A phenylalanine sits on the outside of a helix, where a water-soluble protein would more often show something polar. Valines flank it, and beyond them the surface turns charged, with glutamates, an arginine and lysines. Beside the helix, a glycine-rich loop leads into a strand carrying an aspartate and a tyrosine. A binder here has to cover grease and answer charge at the same time. The target is a HicB family antitoxin from Pseudomonadota, the half of a toxin-antitoxin pair that restrains the HicA toxin.

Target: MNVMTVDDYHATIEFDPDLDMFRGEILGLNGGADFYGKNPEELRAEFKRSLQVFLEVCAEKKSKGAGSN

The binder is a nanobody, numbered straight along its chain.

Starting design: QVQLVESGGGLVQTGGSLRLSCAASGRTDILNSMGWFRQAPGKEREFVSSIRFDIDRTFYANSVKGRFTISRDNAKNTVYLQMNSLKAEDTAVYYCAAVIRGFRLEEGNGGLQYWGQGTQVTVSS

A model of the two together, with the target as the first chain:
């Protein structure tokens, strides 16, 4: 099982033959957050950036109360 | 923090063409996908097309493949939907939508996403 870890979050890594890239899926996030990269270095960078954006937006929602469409 | 503004809707004859635009403003750096949904009278909102920025891929509902083309202007934070060979069944309010990095737009209303107010497209004979 291919698992990558960033800041106590884990993602499963699988090759996507349709895109010729590796796909990571971050565990424990609602809605199946993912990221793509061609090699481990790129995957880790994309993982970190996707996680950072998710956490930032969630923090903004907590400080403003409930925001929805 | 993200605002989406649609334009380009209107009345057009069957077989005609129309181009929709969606301009994003605010914290656009957190977005990874933008796209279009539509809602016809008496129907639920349905996916039309999207473009995913990190893998530079476009997606289309089967009902619009070959007739609609989505594109992006990175310099303007704007996506376009070129609609050709329009049919009566394309009549709907078209909504621009965007989703934050790491989430997928084409899978419906899941995840964290932003919506425009919609633009009416009416196709008549």

All the structures and binding effects below come from computation; none was measured in a lab.

The exposed phenylalanine is the target's Phe54, with Val53 and Val57 beside it. In the starting model, the binder's Ile30 (CDR1) and Ile100 (CDR3) cover the valines, while Phe103 and Leu112 (both CDR3) cover Phe54. Arg27 pairs with the target's Glu56 and Glu60, Arg101 with Glu46, and Arg52 and Arg104 with Asp34. Each design below changes the incumbent, the best so far.

The first design makes the edit I100R in CDR3. It is predicted to bind worse, so the starting design remains the incumbent. Ile100 rests on the target's Val53 and Val57; with arginine there, the model finds no placement it trusts. A likely reason is that a charged side chain gains little from two valines.

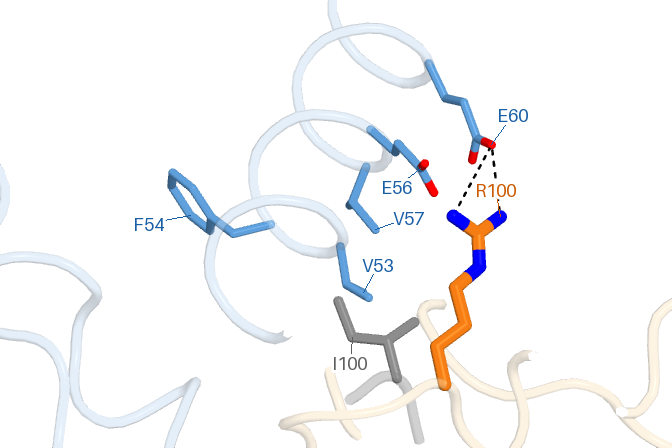
I100R with the target's Val53, Phe54, Glu56, Val57 and Glu60; the old side chain is gray, the new one orange and the target blue. Here and below, any dashes link polar atoms that lie close in one sampled model; the description keeps to bonds found in a majority of the models.

Next comes D29Y/D54K/L112H, one edit in each binding loop. It ranks far worse and is dropped. Asp29 and Asp54 make only slight contact, near the target's Arg49 and Tyr36, whereas Leu112 covers Phe54. The new complex can't be modelled with confidence. Putting a polar histidine over Phe54 may hurt, but the three edits came together and the blame can't be divided.

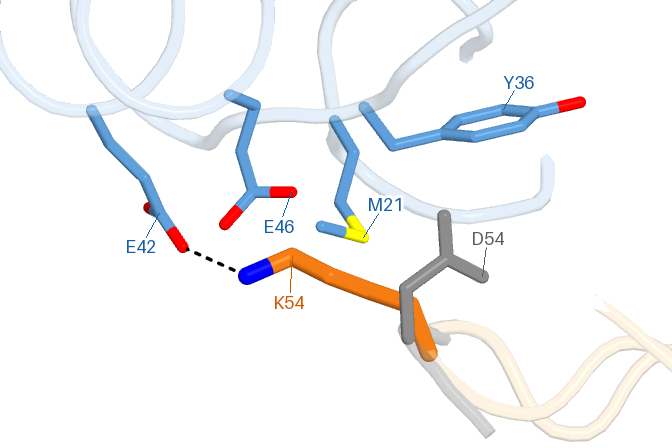
D54K, with the target's Met21, Tyr36, Glu42 and Glu46.

G102R replaces the smallest residue in CDR3 with one of the longest. The predicted effect is negative, and the incumbent stands. Gly102 has no side chain to offer; its backbone hydrogen-bonds to the backbone of the target's Asp34. The arginine version yields no reliable pose, so what replaces that bond is unknown. Perhaps a long, charged side chain is a poor fit at this spot.

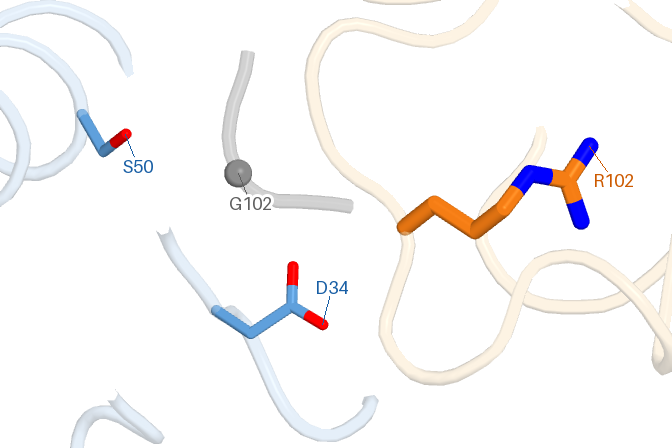
G102R laid onto the earlier design's pose, with the target's Asp34 and Ser50.

Two residues along, R104W trades a charge for a broad aromatic ring. This design is superior by the score and becomes the incumbent. Arg104 had a salt bridge with the target's Asp34 but also sat near Arg23, a like charge. Trp104 keeps a hydrogen bond to Asp34 and adds packing against Tyr36. Losing the repulsion while gaining aromatic contact probably outweighs the lost salt bridge.

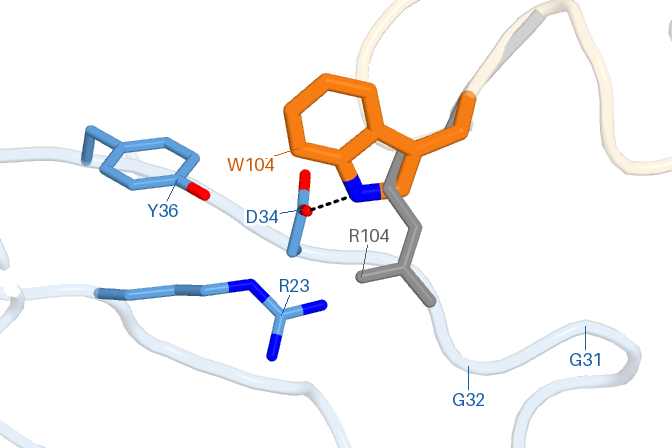
R104W, with the target's Arg23, Gly31, Gly32, Asp34 and Tyr36.

R101K, also in CDR3, keeps the positive charge and changes the group that carries it. It is expected to be a far weaker binder, and R104W stays in front. Arg101 pairs with the target's Glu46, hydrogen-bonds to Ser50 and lies against Arg49, Ser50 and Val53. Lys101 keeps only its contact with Arg49, a like charge, and Trp104 loses its hydrogen bond to Asp34. Positive charge alone, it seems, doesn't replace what arginine does here.

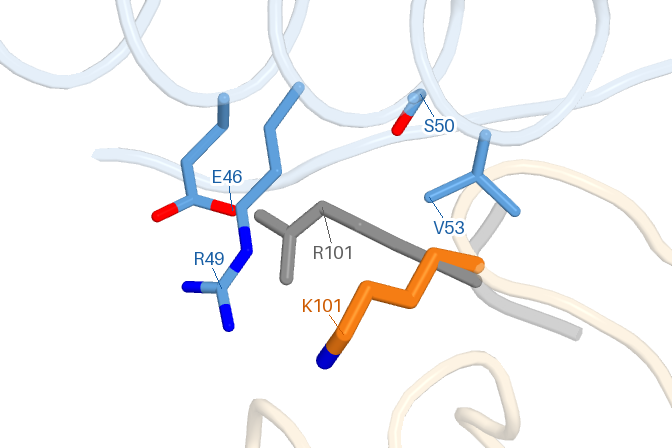
R101K, with the target's Glu46, Arg49, Ser50 and Val53.

L112I, near the end of CDR3, swaps one greasy side chain for another of the same size. Even so, it ranks far worse and is not kept. Leu112 covers the target's Phe54; Ile112 leans on Val57 and Lys61 instead. The lost contact with Phe54 is the likeliest cost.

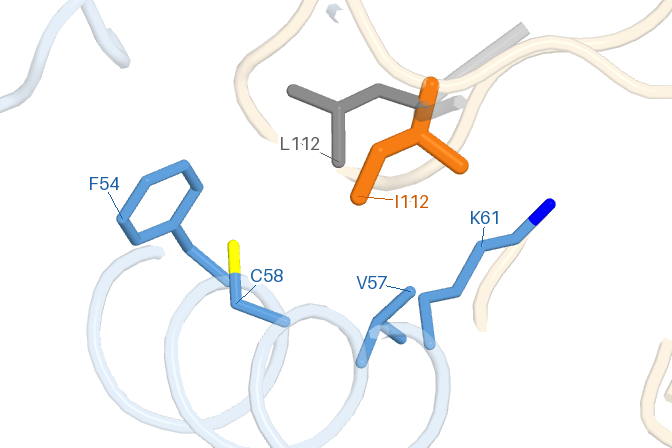
L112I, with the target's Phe54, Val57, Cys58 and Lys61.

R101T returns to the arginine that faces Glu46, this time with a short, uncharged side chain. By the score it is inferior by a wide margin, and the incumbent holds. Thr101 touches only the target's Ala33, so the salt bridge to Glu46 and the contacts with Arg49, Ser50 and Val53 all go. Trp104 again loses its bond to Asp34. Threonine is probably too short, and lacks the charge, to do arginine's work.

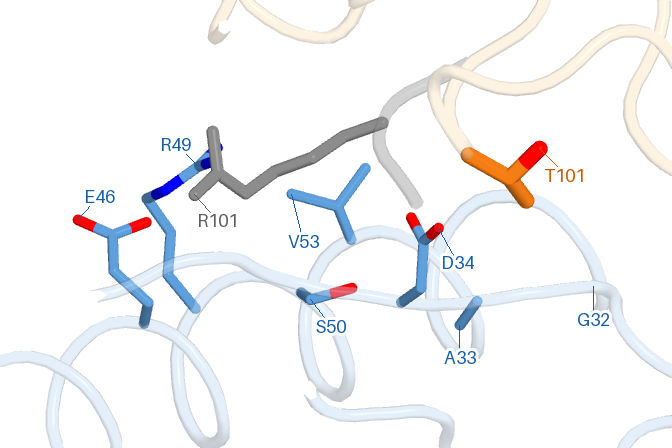
R101T, with the target's Gly32, Ala33, Asp34, Glu46, Arg49, Ser50 and Val53.

L112W offers the target's Phe54 a large aromatic partner in place of leucine. The predicted effect is strongly negative, and the edit is discarded. No trustworthy pose emerges, so the contacts can't say why. Tryptophan's extra bulk may be more than this position can take.

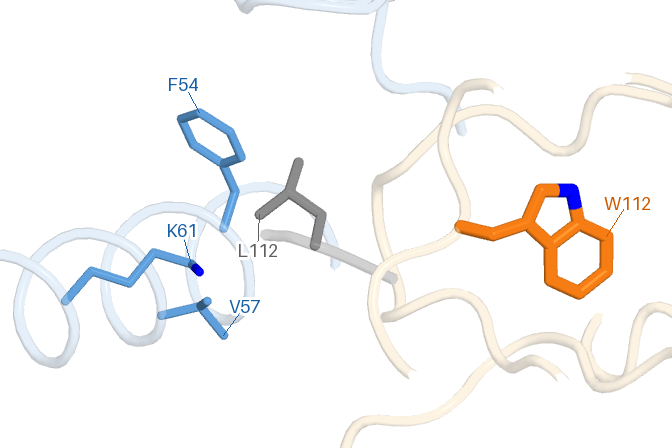
L112W laid onto the earlier design's pose, with the target's Phe54, Val57 and Lys61.

I100V is about as gentle as an edit can be, trimming a single carbon from the CDR3 isoleucine. It is nevertheless predicted to bind far worse, and Ile100 stays. In the incumbent, Ile100 reaches the target's Val53, Phe54 and Val57; Val100 keeps only Val57. Nearby, Arg101 loses its contacts with Ser50, and Trp104 swaps its hydrogen bond to Asp34 for packing on Asp34 and Gly32. The shorter side chain probably leaves part of the greasy patch uncovered.

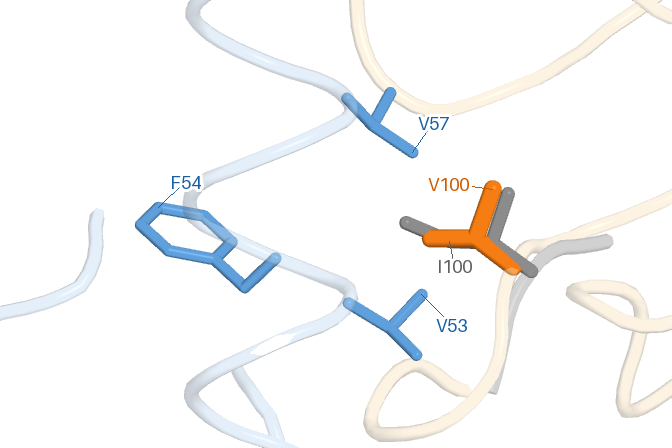
I100V, with the target's Val53, Phe54 and Val57.

I30Y/I100L/G111E spreads its edits over CDR1 and CDR3. It ranks worse, and nothing is carried forward. The contacts look respectable: Tyr30 still packs on the target's Val53 and adds packing and a hydrogen bond to Glu56, while Glu111 trades a backbone hydrogen bond to Lys61 for a salt bridge. Leu100, however, no longer reaches Phe54. That loss may matter, but with three edits at once the contacts don't settle it.

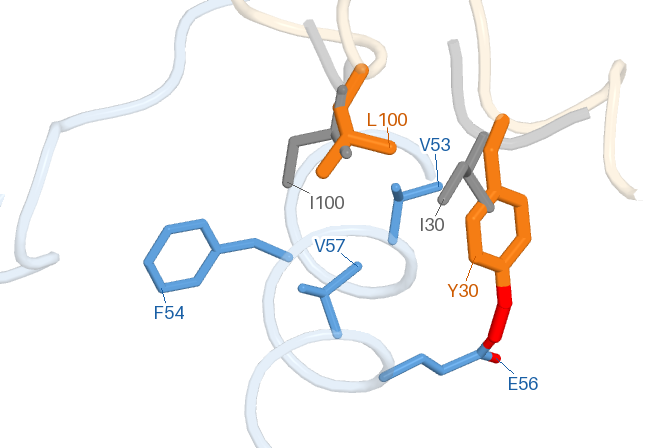
I30Y and I100L, with the target's Val53, Phe54, Glu56 and Val57.

D29Q/I30W/F103L makes two edits in CDR1 and one in CDR3. It is expected to be a stronger binder, and all three edits join the incumbent. Trp30 spreads over the target's Val53, Glu56, Val57 and Glu60 and hydrogen-bonds to Glu56, where Ile30 had only Val53. Gln29 hardly makes contact. Leu103 gives up Phe103's packing on Ala33 and Phe54 for light touches on Gly31, Gly32 and Asp34, and Arg27 loses its salt bridge to Glu56. Trp30's wide surface is a plausible source of the gain, though no design here isolates it.

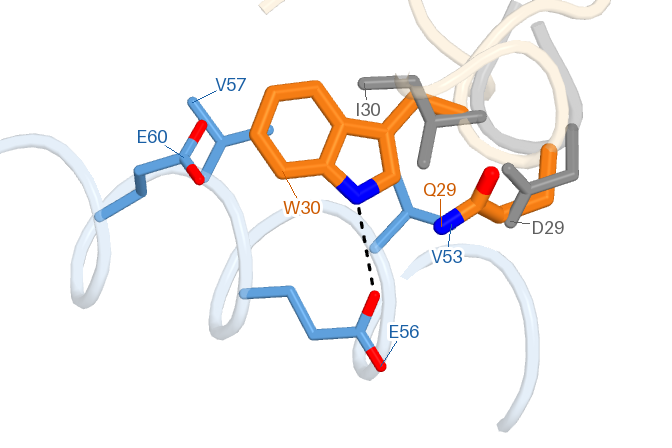
I30W and D29Q, with the target's Val53, Glu56, Val57 and Glu60.

G102I gives the CDR3 glycine a greasy side chain. This design ranks better and takes over as the incumbent. The whole pose shifts. The backbone bond to the target's Asp34 disappears, as do Arg52's salt bridge to Asp34 and its packing on Tyr36. In return, Ile102 packs on Phe54 and Val57, Arg101 adds a hydrogen bond to the backbone of Glu46, and Leu103 forms a backbone-to-backbone bond with Gly32. Greasy contact with Phe54 and Val57 likely repays the losses.

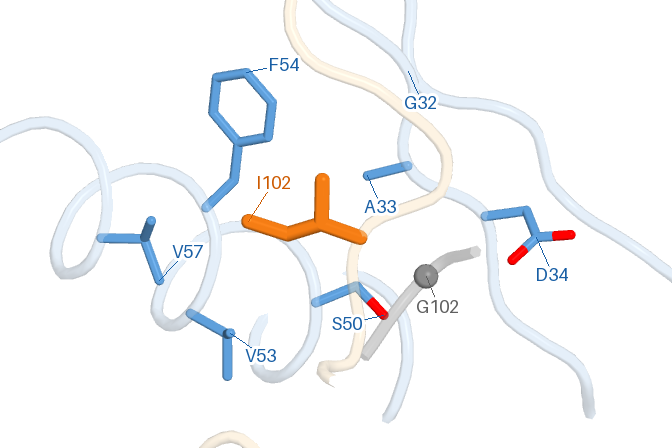
G102I, with the target's Gly32, Ala33, Asp34, Ser50, Val53, Phe54 and Val57.

L103S puts a small polar residue against the glycine-rich loop. It is far inferior by the score, so Leu103 stays. Ser103 keeps the backbone bond to the target's Gly32 and even adds one from its side chain, but the packing on Gly32, Ala33 and Asp34 is gone. Arg101 also loses its bond to the backbone of Glu46. Leucine's greasy contact seems to be worth more than the extra hydrogen bond.

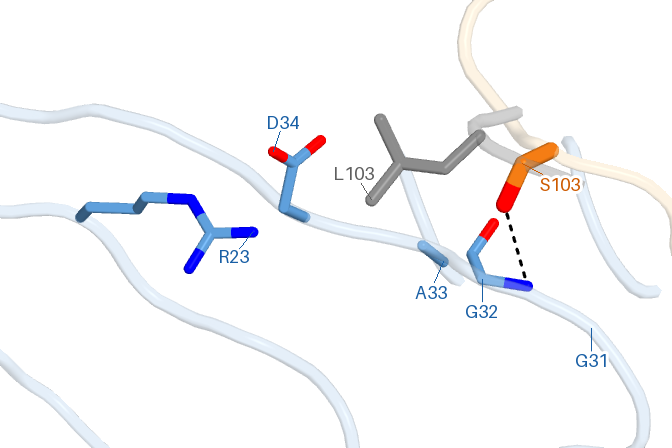
L103S, with the target's Arg23, Gly31, Gly32, Ala33 and Asp34.

L105Y enlarges a CDR3 leucine that packs on the target's Phe54 and Lys61. The result is a weaker predicted binder, and the edit is not adopted. Tyr105 packs on the same two residues, and Ile100 even gains contact with Val57. Nothing in the contacts accounts for the drop.

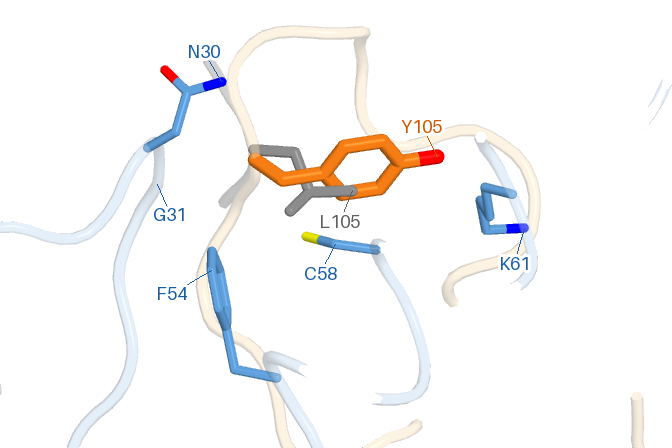
L105Y, with the target's Asn30, Gly31, Phe54, Cys58 and Lys61.

I100V appears again, now in the shifted pose. This time the predicted effect is close to nil, and the incumbent is kept. Both Ile100 and Val100 only graze the target's Val53 and Val57, and the binder's Gln1 picks up a hydrogen bond to Glu60. With so little contact at stake, losing one carbon probably matters little.

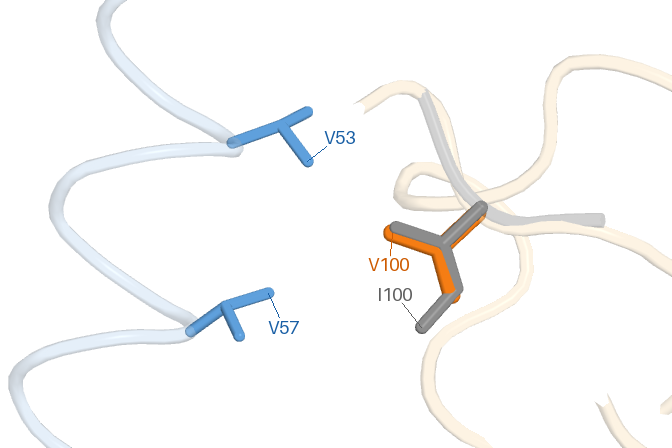
I100V in the shifted pose, with the target's Val53 and Val57.

R101N/W104G/E106R changes three CDR3 residues at once. It is predicted to bind far worse and goes no further. Arg101 holds the target's Glu46 and Ser50, Trp104 packs on Gly31 and Gly32, and Glu106 bonds backbone to backbone with Asn30. No dependable pose survives. Losing arginine's charge and tryptophan's surface together could well be costly, but the shares can't be separated.

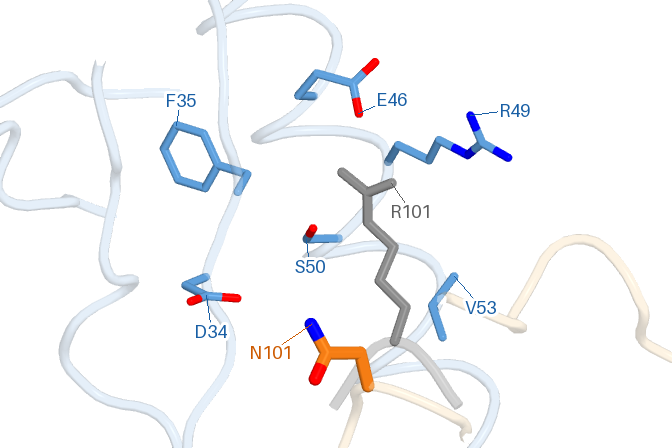
R101N laid onto the earlier design's pose, with the target's Asp34, Phe35, Glu46, Arg49, Ser50 and Val53.

R101P puts a rigid, uncharged residue at the same arginine. It ranks far worse, leaving the incumbent in place. Pro101 packs on the target's Val53, but the salt bridge and hydrogen bonds to Glu46 and Ser50 vanish; a new backbone bond from Gln29 to Arg49 doesn't make up for them. Proline's side chain has neither charge nor hydrogen-bonding groups, which probably explains much of the fall.

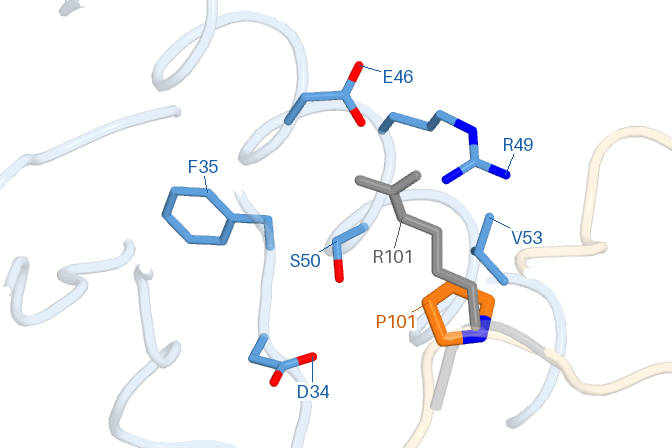
R101P, with the target's Asp34, Phe35, Glu46, Arg49, Ser50 and Val53.

The overall best is therefore the design that introduced G102I. It carries D29Q, I30W, G102I, F103L and R104W, and is predicted to bind far better than the start, with a confidently modelled interface.

Final design: QVQLVESGGGLVQTGGSLRLSCAASGRTQWLNSMGWFRQAPGKEREFVSSIRFDIDRTFYANSVKGRFTISRDNAKNTVYLQMNSLKAEDTAVYYCAAVIRILWLEEGNGGLQYWGQGTQVTVSS

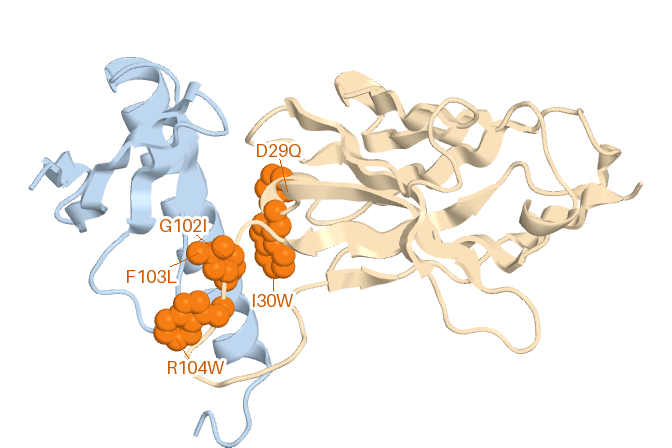
The whole final complex, target pale blue and binder pale orange, with the side chains that differ from the start as orange spheres.

What does this target want? Above all, the predictions favor arginine at binder position 101, reaching the target's Glu46 and Ser50. Lysine, threonine and proline each fall far behind on their own, and asparagine does so in company. Over Phe54 and Val57 they favor a greasy side chain at 102, where isoleucine gains and arginine loses. Leucine is the safe choice at 105, since tyrosine ranks lower for no visible reason.

Against the glycine-rich loop, a greasy residue at 103 is favored over serine, and tryptophan at 104 over arginine. In CDR1, tryptophan at 30 looks promising beside Val53, Val57 and the glutamates, though its gain came with two other edits.

Two positions depend on the pose. At 100, trimming isoleucine to valine is costly while the side chain is packed and harmless once it only grazes the target; arginine fared poorly there in the original pose. At 112, leucine was preferred to isoleucine and tryptophan, but those edits were tried before the pose shifted, and Leu112 is no longer among the main contacts.

What to avoid follows from this: charge laid on the valines, polar residues where greasy packing does the work, and any substitute for Arg101 that merely keeps its charge or merely fills its space.